An exposed tyrosine is the most distinctive feature of this site, an aromatic ring flanked by an arginine on one side and a glutamate on the other. It belongs to an HNH domain-containing protein, HNH domains being best known as a nuclease fold, and the binder is an antibody Fv with a heavy chain (HC) and a light chain (LC). Every structure and every binding outcome described here was computed, and none was measured.

The target chain: MKSIIPGEDDKRCFICQKYGPEHVHHCLHGPYRWLADKYGLTVHLCVSCHMLLHDKGRYDRELEALAQEAFESKYSHEEFMQIFQKNWR
The starting antibody, HC and LC: VH: EVQLVQSGAEVKKPGDSLKISCKGSGYTNPNEKIGWVRQKPGKGLEWMGIIFLAIGSTRYSPSSLGQVSISVDKSISTAYLQWSSLKASDTAMYYCARVRNAVADGILSPFVDYWGQGTLVTVSS VL: QSVLTQPPSVSAAPGQKVTISCSGSNSNIGSSLVSWYQQLPETAPKLLIYENNERPSGIPDRFSGSKSGTSATLGITGLQTGDEADYYCGTEEDGSDTIVFGTGTKVTVL

Predicted complex (target, then binder):
Amino acid sequence: MKSIIPGEDDKRCFICQKYGPEHVHHCLHGPYRWLADKYGLTVHLCVSCHMLLHDKGRYDRELEALAQEAFESKYSHEEFMQIFQKNWR
Amino acid sequence: EVQLVQSGAEVKKPGDSLKISCKGSGYTNPNEKIGWVRQKPGKGLEWMGIIFLAIGSTRYSPSSLGQVSISVDKSISTAYLQWSSLKASDTAMYYCARVRNAVADGILSPFVDYWGQGTLVTVSS
Amino acid sequence: QSVLTQPPSVSAAPGQKVTISCSGSNSNIGSSLVSWYQQLPETAPKLLIYENNERPSGIPDRFSGSKSGTSATLGITGLQTGDEADYYCGTEEDGSDTIVFGTGTKVTVL
């Protein structure tokens, strides 16, 4: 599904704003990765930012919270809790 | 063009509460960060903390942790710096700052690309 | 917390070159990128250099930056009276989103 994260597009890295990102980053991890893919809770990152976030978990909490907020703007908080059964906000 | 407009100067007494604001306009990315920088009279720049504008996550410098509160109202693109009880030593110019991420040489690092005009806070008895 | 050390002042005649050093450690300059800020008298700071040596639009090429190891340097050539200001280096404490500023350097044009 195309991303629903505000400000996300495939032209610029979501973190550093440099053009030409080549990696899709799932804002929710582990057992929630498939749900993030299903509901477009993804951002595009350049290789450097992808590696740096992956290796250090940097901005994990911020992206998780942003994903929940984006979902709840399009659907609802009640639907989020029913589907994900966890609160990252 | 990005602009950061801060609330006006404040004259306060020790023990007063205070909330100053920094309104941003011209933002192109809702995940941008707003920092606060203090400059005491005749002194240098001192980082206070940062807030992720879209979700309210904060990181404080050691000297600011527990001393001030940084918050955001994302609906009006406004960040706040707030004291519950001002001290005379809080007399300073306070700048808000838009913080971006630079990436070079495999390193991701924040920097300030725009500064607000400053809010002078004077605390005296 | 870490401190970035700068000389308190430097001075030169118009047209000359000055350099401003910024001394840090492995946990800040050695592991991060350096930015430089100019603060003209009675004004807010403004970005002068980022990514160690990149100039934002509108900053003339007589301003230059470099980084080596745990130190960084700002160079100003063709010094003008309008360059009289305080100059601060800034960098991240490793991964913290906390910026550490240098102690500041006053540039005086003789």
């Amino acid at each position: 599904m195309k991303s629903i994260i505000p400000g996300e597009d495939d032209k610029r890295c979501f973190i550093c704003q440099k053009y030409g990102p080549e990696h899709v980053h799932h804002c929710l991890h582990g057992p929630y990765r498939w749900l993030a893919d299903k509901y477009g809770l993804t951002v595009h990152l350049c290789v450097s930012c992808h590696m740096l976030l992956h290796d250090k978990g940097r901005y994990d909490r911020e992206l998780e919270a942003l994903a929940q907020e984006a979902f709840e703007s399009k659907y609802s908080h009640e639907e989020f809790m029913q589907i994900f059964q966890k609160n990252w906000r | 063009e990005v602009q950061l407009v801060q609330s006006g100067a404040e004259v306060k007494k020790p023990g007063d509460s205070l909330k100053i604001s920094c309104k941003g306009s011209g933002y192109t990315n809702p995940n941008e960060k707003i920092g606060w920088v203090r400059q005491k009279p005749g002194k240098g720049l001192e980082w206070m903390g940062i807030i992720f504008l879209a979700i309210g996550s904060t990181r404080y410098s050691p000297s600011s942790l527990g001393q001030v509160s940084i918050s955001v109202d994302k609906s009006i693109s406004t960040a706040y710096l707030q004291w519950s009880s001002l001290k005379a030593s809080d007399t300073a110019m306070y700048y808000c700052a838009r913080v971006r991420n630079a990436v070079a040489d495999g390193i991701l690092s924040p920097f300030v690309d725009y500064w607000g005009q400053g809010t002078l806070v004077t605390v005296s008895s | 917390q870490s401190v970035l050390t700068q000389p308190p002042s430097v001075s030169a005649a118009p047209g000359q070159k000055v350099t401003i050093s910024c001394s840090g450690s492995n946990s800040n300059i050695g592991s991060s990128l350096v930015s430089w800020y100019q603060q003209l008298p009675e004004t807010a700071p403004k970005l002068l250099i980022y990514e160690n040596n990149e100039r934002p639009s509108g900053i003339p090429d007589r301003f230059s930056g470099s980084k080596s190891g745990t130190s960084a340097t700002l160079g100003i050539t063709g010094l003008q009276t309008g360059d009289e200001a305080d100059y601060y280096c800034g960098t991240e404490e490793d991964g913290s989103d906390t910026i550490v500023f240098g102690t500041g350097t006053k540039v005086t044009v003789l």

Residues are numbered sequentially along each chain, not by an antibody scheme. The tyrosine is the target's Y59, between R58 and E62. In the starting model, HC K33 and HC N101 hydrogen-bonded to it, while HC L108 and LC D97 lay against it. Around it, HC CDR-H1 covered the loop from P6 to Q17, CDR-H2 sat over the helix carrying E62, A65 and L66, and CDR-H3 reached I15, C16 and C49. The charged contacts were LC E51 with the target's K18, LC E92 and D97 with its R58, and HC K74 with its E69.

For HC V103A, in CDR-H3, predicted binding to the target was steady, and the start remained the current lead. V103 had touched the target's C16 and C49, and its backbone hydrogen-bonded to K18. Alanine lost C49 but kept the other two, which may be why the smaller side chain cost nothing.

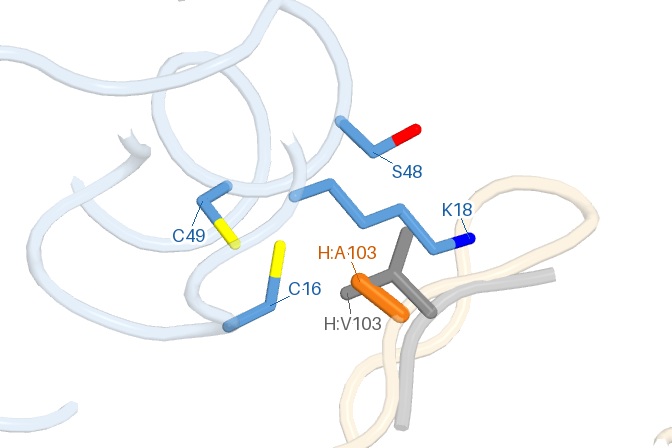
HC V103A, with the target's C16, K18, S48 and C49; the old side chain is gray, the new one orange and the target's residues blue. Only one of the repeated predictions is pictured each time, with dashes for its possible hydrogen bonds; the discussion ignores those that don't recur across predictions.

Think of HC N31F, in CDR-H1, as an upgrade to predicted binding; it became the current lead. The asparagine had touched only the target's F14, with a side-chain hydrogen bond to that residue's backbone. Phenylalanine gave up the bond but lay against F14, I15, Y59, E62 and L63. A large aromatic side chain probably suits this mostly nonpolar pocket better than a small polar one.

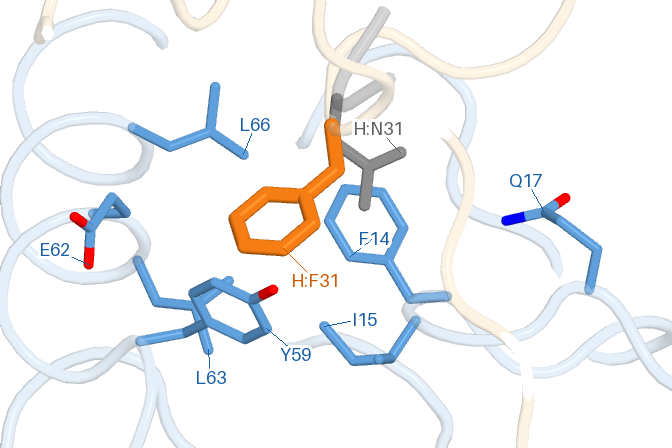
HC N31F, with the target's F14, I15, Q17, Y59, E62, L63 and L66.

The complex between the target and the HC P30G variant was modelled to bind more tightly than the current lead, and replaced it. Next door to F31 in CDR-H1, P30 had rested against the target's P6. Glycine swapped that contact for a hydrogen bond between the two backbones, perhaps because a small, flexible residue let the chains come together.

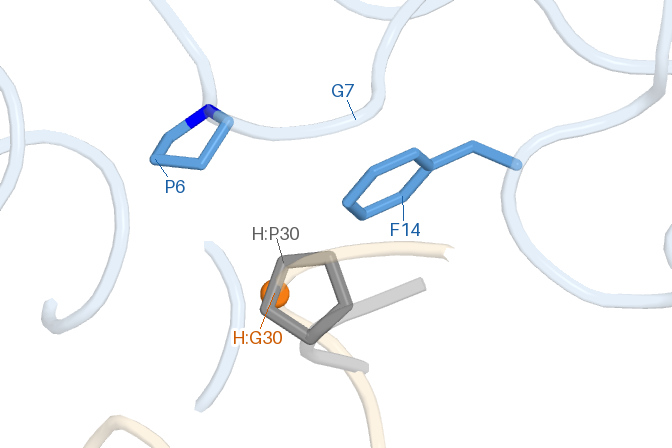
HC P30G, with the target's P6, G7 and F14.

After HC R100M, N101V and I107V, all in CDR-H3, the predicted affinity for the target was the same, so the current lead stayed. R100 had hydrogen-bonded to the target's Q17 despite sitting near the like-charged R12; methionine kept only contact with Q17. V101 lost N101's hydrogen bonds to Y59 and to the backbone of I15, yet still lay against both residues. Position 107 grazed L52 before and after. Retained nonpolar contact may have offset the lost polar bonds.

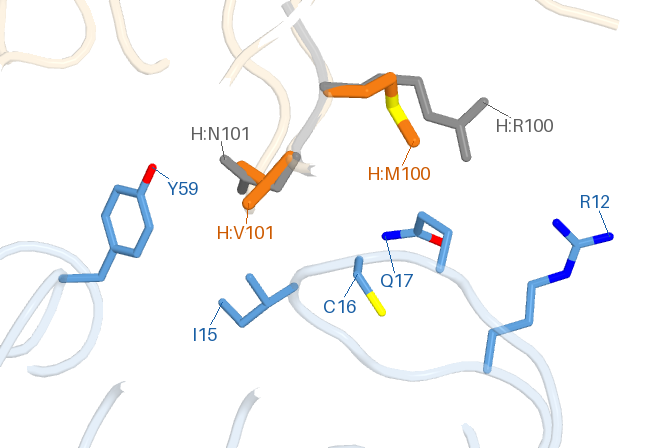
HC N101V and R100M, with the target's R12, I15, C16, Q17 and Y59.

For HC N101I, V103A and I107V, again in CDR-H3, predicted binding to the target was steady, and the current lead was kept. I101 behaved like valine, losing the hydrogen bonds but holding its place against the target's I15 and Y59. A103 kept C16 and the backbone bond to K18, and V107 changed little. Even the loss of HC K33's hydrogen bond to Y59 did not show in the outcome, possibly because HC L108 now touched that tyrosine.

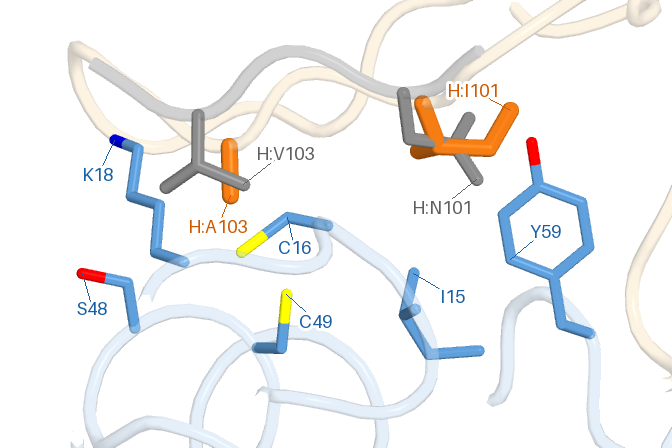
HC V103A and N101I, with the target's I15, C16, K18, S48, C49 and Y59.

Think of HC R100Y, L108Y and P110Y as a severe downgrade to predicted binding; the current lead stood. On paper these CDR-H3 changes gained contacts. Y100 kept its hydrogen bond to the target's Q17 without the like charge near R12, Y108 added L52 and a hydrogen bond to Y59, and Y110 also bonded to Y59. In exchange, HC K33 lost its hydrogen bond to Y59 and HC N101 its contact there. The contact list does not account for so large a drop, though three bulky rings may have crowded the loop.

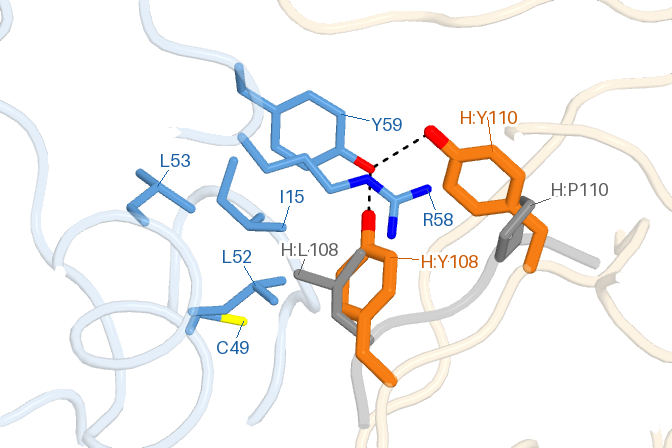
HC L108Y and P110Y, with the target's I15, C49, L52, L53, R58 and Y59.

The complex between the target and the variant with HC G30D, K33Q and V103R was modelled to bind far less tightly than the current lead, which was retained. In CDR-H1, D30 lost the backbone bond to the target's P6, and Q33 lost the hydrogen bond to Y59. In CDR-H3, R103 reached more residues, including C46 and S48, but lost the backbone bond to K18 and put a positive charge close to that lysine. Such repulsion is a plausible contributor, though the three changes cannot be separated.

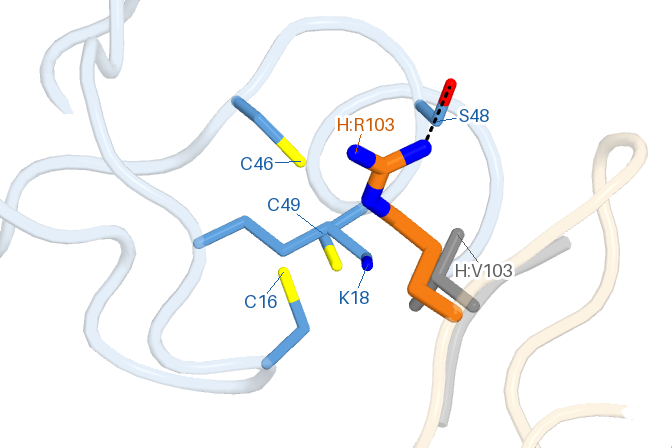
HC V103R, with the target's C16, K18, C46, S48 and C49.

After HC N101V, made alone, the predicted affinity for the target was the same, and the current lead did not change. Valine again dropped the hydrogen bonds to the target's Y59 and the backbone of I15 while keeping contact with both. This isolates the exchange: here, a nonpolar side chain appears to serve as well as a polar one.

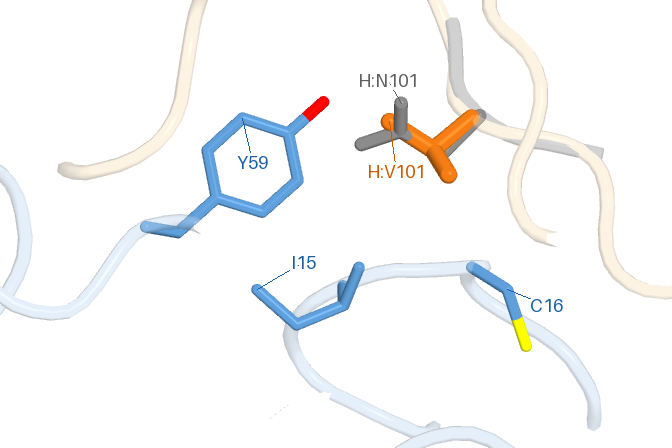
HC N101V, with the target's I15, C16 and Y59.

For HC A54N, I55L and V103G, predicted binding to the target was lower, and the current lead was kept. In CDR-H2, N54 remained at the edge of the interface near the target's E69, and L55 held the same contacts with E62, A65 and L66 as isoleucine had. In CDR-H3, G103 kept its backbone bond to K18 but lost contact with C16. That missing side chain is the likeliest cause, since alanine had kept the C16 contact at no cost, but the grouping leaves it unproven.

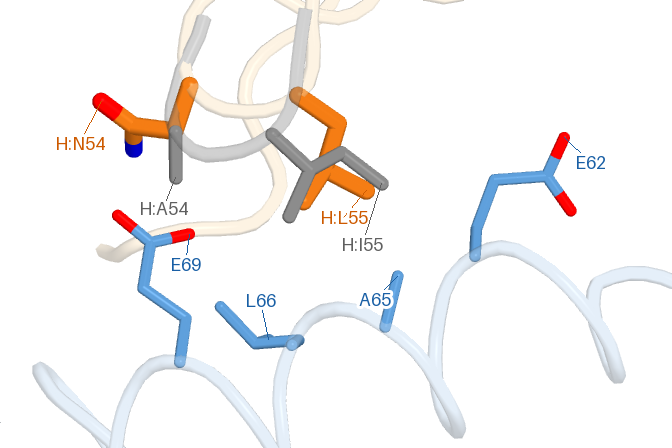
HC I55L and A54N, with the target's E62, A65, L66 and E69.

Think of HC N29K, K33F and R59K as a downgrade to predicted binding; the current lead remained. In CDR-H1, K29 had only loose contact where N29 had rested on the target's G7 and F14, and F33 traded a hydrogen bond to Y59 for contact with its ring. In CDR-H2, R59 had formed a salt bridge with E62, which K59 lost. Lysine has the same charge but a different shape and length, so it may not have reached the glutamate. No single change can be blamed.

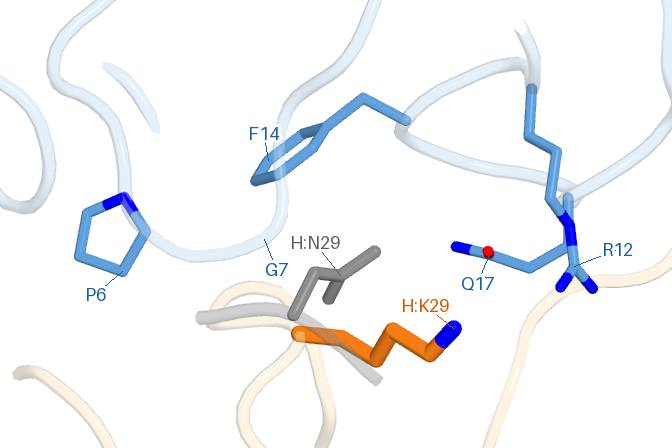
HC N29K, with the target's P6, G7, R12, F14 and Q17.

The complex between the target and the LC G95P variant was modelled to bind as tightly as the current lead, which was left unchanged. This CDR-L3 residue only skimmed the target's R58, as glycine and as proline. With so little contact at stake, a flat result is unsurprising.

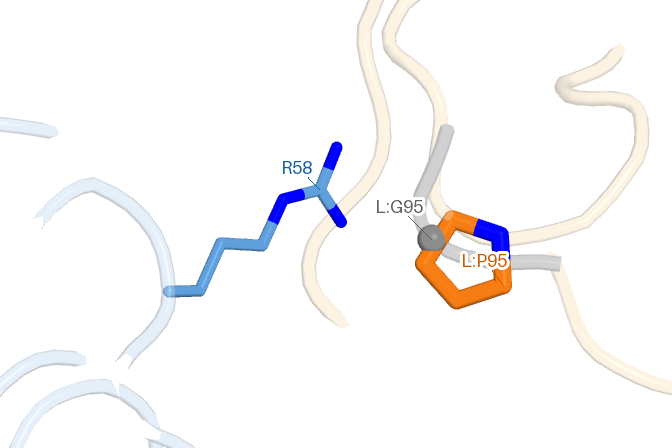
LC G95P, with the target's R58.

After HC R100M, made alone, the predicted affinity for the target was the same, so the current lead held. Methionine lost the hydrogen bond to the target's Q17 but kept contact with it, and removed the positive charge near R12. Those two effects may have cancelled.

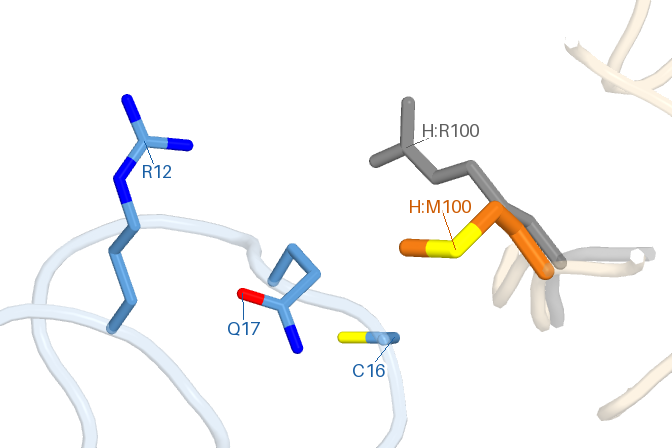
HC R100M, with the target's R12, C16 and Q17.

For HC N101V, I107V and P110G, in CDR-H3, predicted binding to the target was higher, and this variant became the current lead. V101 made its usual exchange, and V107 still just met the target's L52. P110 had brushed R58, and G110 touched nothing. N101V alone had been neutral, as had N101V and I107V alongside R100M, which points towards P110G without proving it. The contacts themselves do not explain the gain.

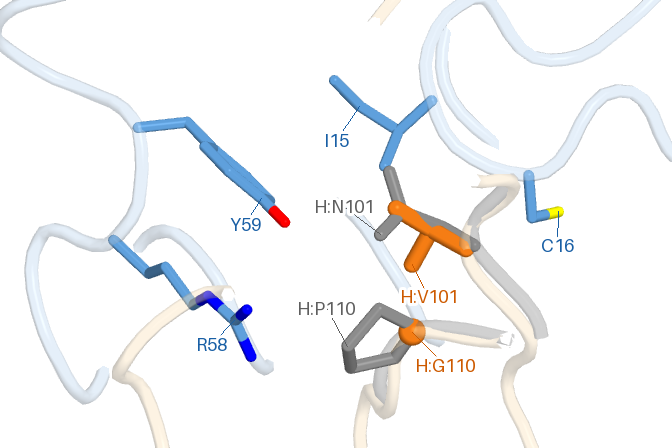
HC N101V and P110G, with the target's I15, C16, R58 and Y59.

Think of HC G30T and K33H with LC E51P as a large downgrade to predicted binding; the current lead stayed. T30 replaced the backbone pairing with a side-chain hydrogen bond to the backbone of the target's P6, and H33 turned from its bond with Y59 to one with E62. In CDR-L2, P51 lost the salt bridge to K18, as an uncharged residue must. HC F31 also lost L63. The loss of charge pairing probably hurt, but its share is unknown.

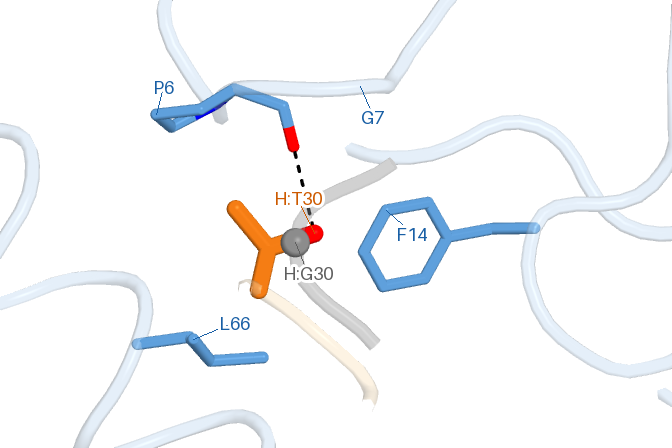
HC G30T, with the target's P6, G7, F14 and L66.

The complex between the target and the variant with HC A54N, S57A and G110I was modelled to bind more tightly than the current lead, and took its place. N54 stayed at the margin near the target's L66 and E69, A57 made no steady contact, as S57 had not, and I110 came lightly against R58 and Y59. HC F31 regained E62, while HC K33 lost its hydrogen bond to Y59. These small shifts do not clearly explain the gain, and none of the three changes can claim it.

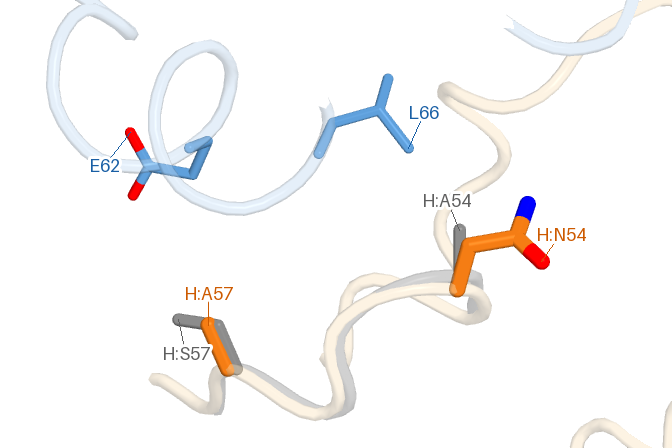
HC A54N and S57A, with the target's E62 and L66.

After HC N29E, G30F and F31N, side by side in CDR-H1, the predicted affinity for the target was much lower, and the current lead was kept. E29 gained a salt bridge with the target's R12, and F30 reached P6, L66 and E69 but lost the backbone bond. N31 returned to touching F14 alone. Losing the aromatic ring at 31 is the likeliest cause, apparently not repaid by a ring one position earlier.

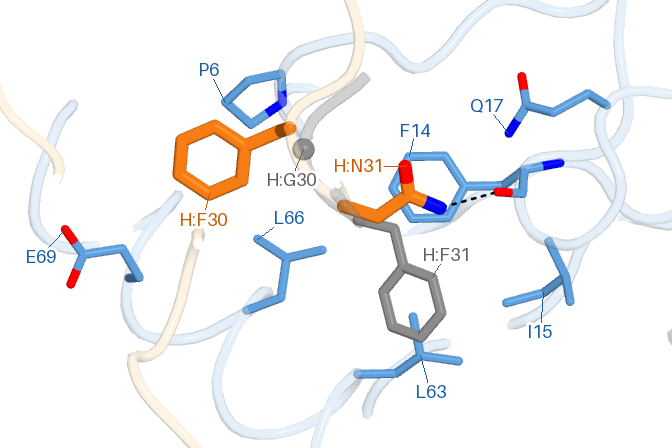
HC F31N and G30F, with the target's P6, F14, I15, Q17, L63, L66 and E69.

For HC F31V, made alone, predicted binding to the target was much lower, and the current lead was unchanged. Valine is nonpolar too, but it touched only the target's F14, losing I15, Y59, E62 and L63, and neighbouring HC N29 lost its contacts with G7 and F14. The pocket seems to need size as well as greasiness.

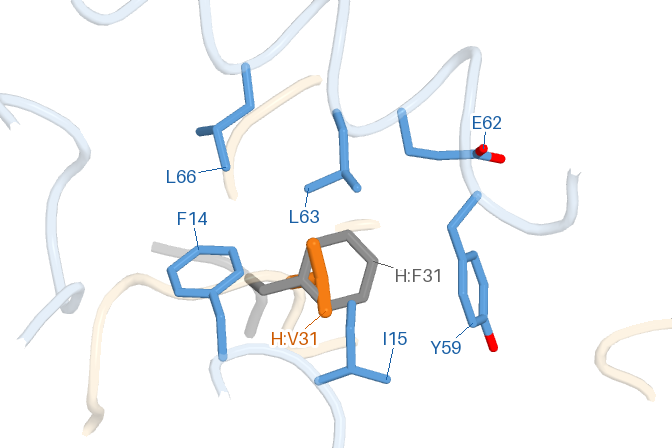
HC F31V, with the target's F14, I15, Y59, E62, L63 and L66.

Think of HC T28D, G30I and R100I as a large downgrade to predicted binding; the current lead stood. D28 exchanged a hydrogen bond with the target's Q17 for a salt bridge and a backbone hydrogen bond to R12. I30 lost the backbone bond to P6 and met F14 instead, and I100 let go of Q17. The new charge pair evidently did not make up for the rest, though which loss mattered most is unresolved.

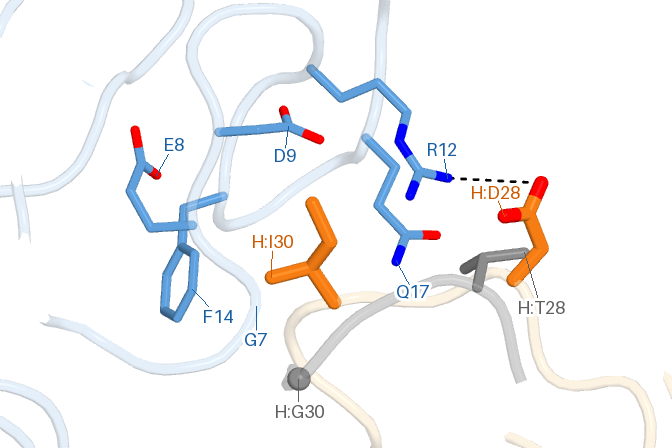
HC G30I and T28D, with the target's G7, E8, D9, R12, F14 and Q17; the old binder is laid onto the new pose.

The best design overall was therefore the variant that brought in HC A54N, S57A and G110I. Relative to the start it carried HC P30G, N31F, A54N, S57A, N101V, I107V and P110I, and it was predicted to bind far better.

The final antibody, HC and LC: VH: EVQLVQSGAEVKKPGDSLKISCKGSGYTNGFEKIGWVRQKPGKGLEWMGIIFLNIGATRYSPSSLGQVSISVDKSISTAYLQWSSLKASDTAMYYCARVRVAVADGVLSIFVDYWGQGTLVTVSS VL: QSVLTQPPSVSAAPGQKVTISCSGSNSNIGSSLVSWYQQLPETAPKLLIYENNERPSGIPDRFSGSKSGTSATLGITGLQTGDEADYYCGTEEDGSDTIVFGTGTKVTVL

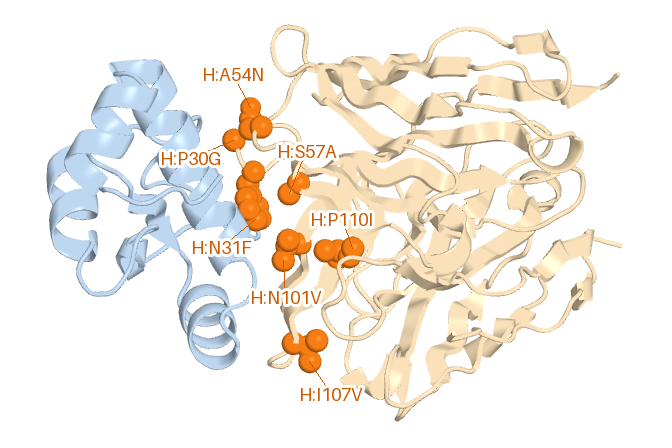
The whole final complex, with the target pale blue, the binder pale orange and the side chains that differ from the start shown as orange spheres.

What the predictions favor is, above all, a large aromatic residue at HC 31, set among the target's F14, I15, Y59, E62 and L63. Phenylalanine helped on its own, and valine on its own was costly. Beside it, HC 30 favors glycine, whose backbone pairs with P6; aspartate, threonine, phenylalanine and isoleucine all appeared in losing groups, so the case against each is suggestive only.

In CDR-H3, HC 101 accepts a nonpolar side chain against I15 and Y59, and HC 100 tolerates methionine beside Q17. HC 103 wants a small nonpolar side chain at C16: alanine sufficed, while glycine and arginine came with losses in mixed groups. HC 110 is less settled, since glycine and then isoleucine each arrived within improving groups.

For charge, the model pairs acidic LC residues 51, 92 and 97 with the target's K18 and R58, and basic HC K74 with E69. Only LC 51 was changed, within a losing group, so keeping these pairs is prudent rather than proven. The same holds for HC R59 opposite E62. The things to avoid are shrinking the residue at HC 31, placing positive charge near K18, and judging a change by its number of new contacts, because several contact-rich variants were predicted to bind far worse.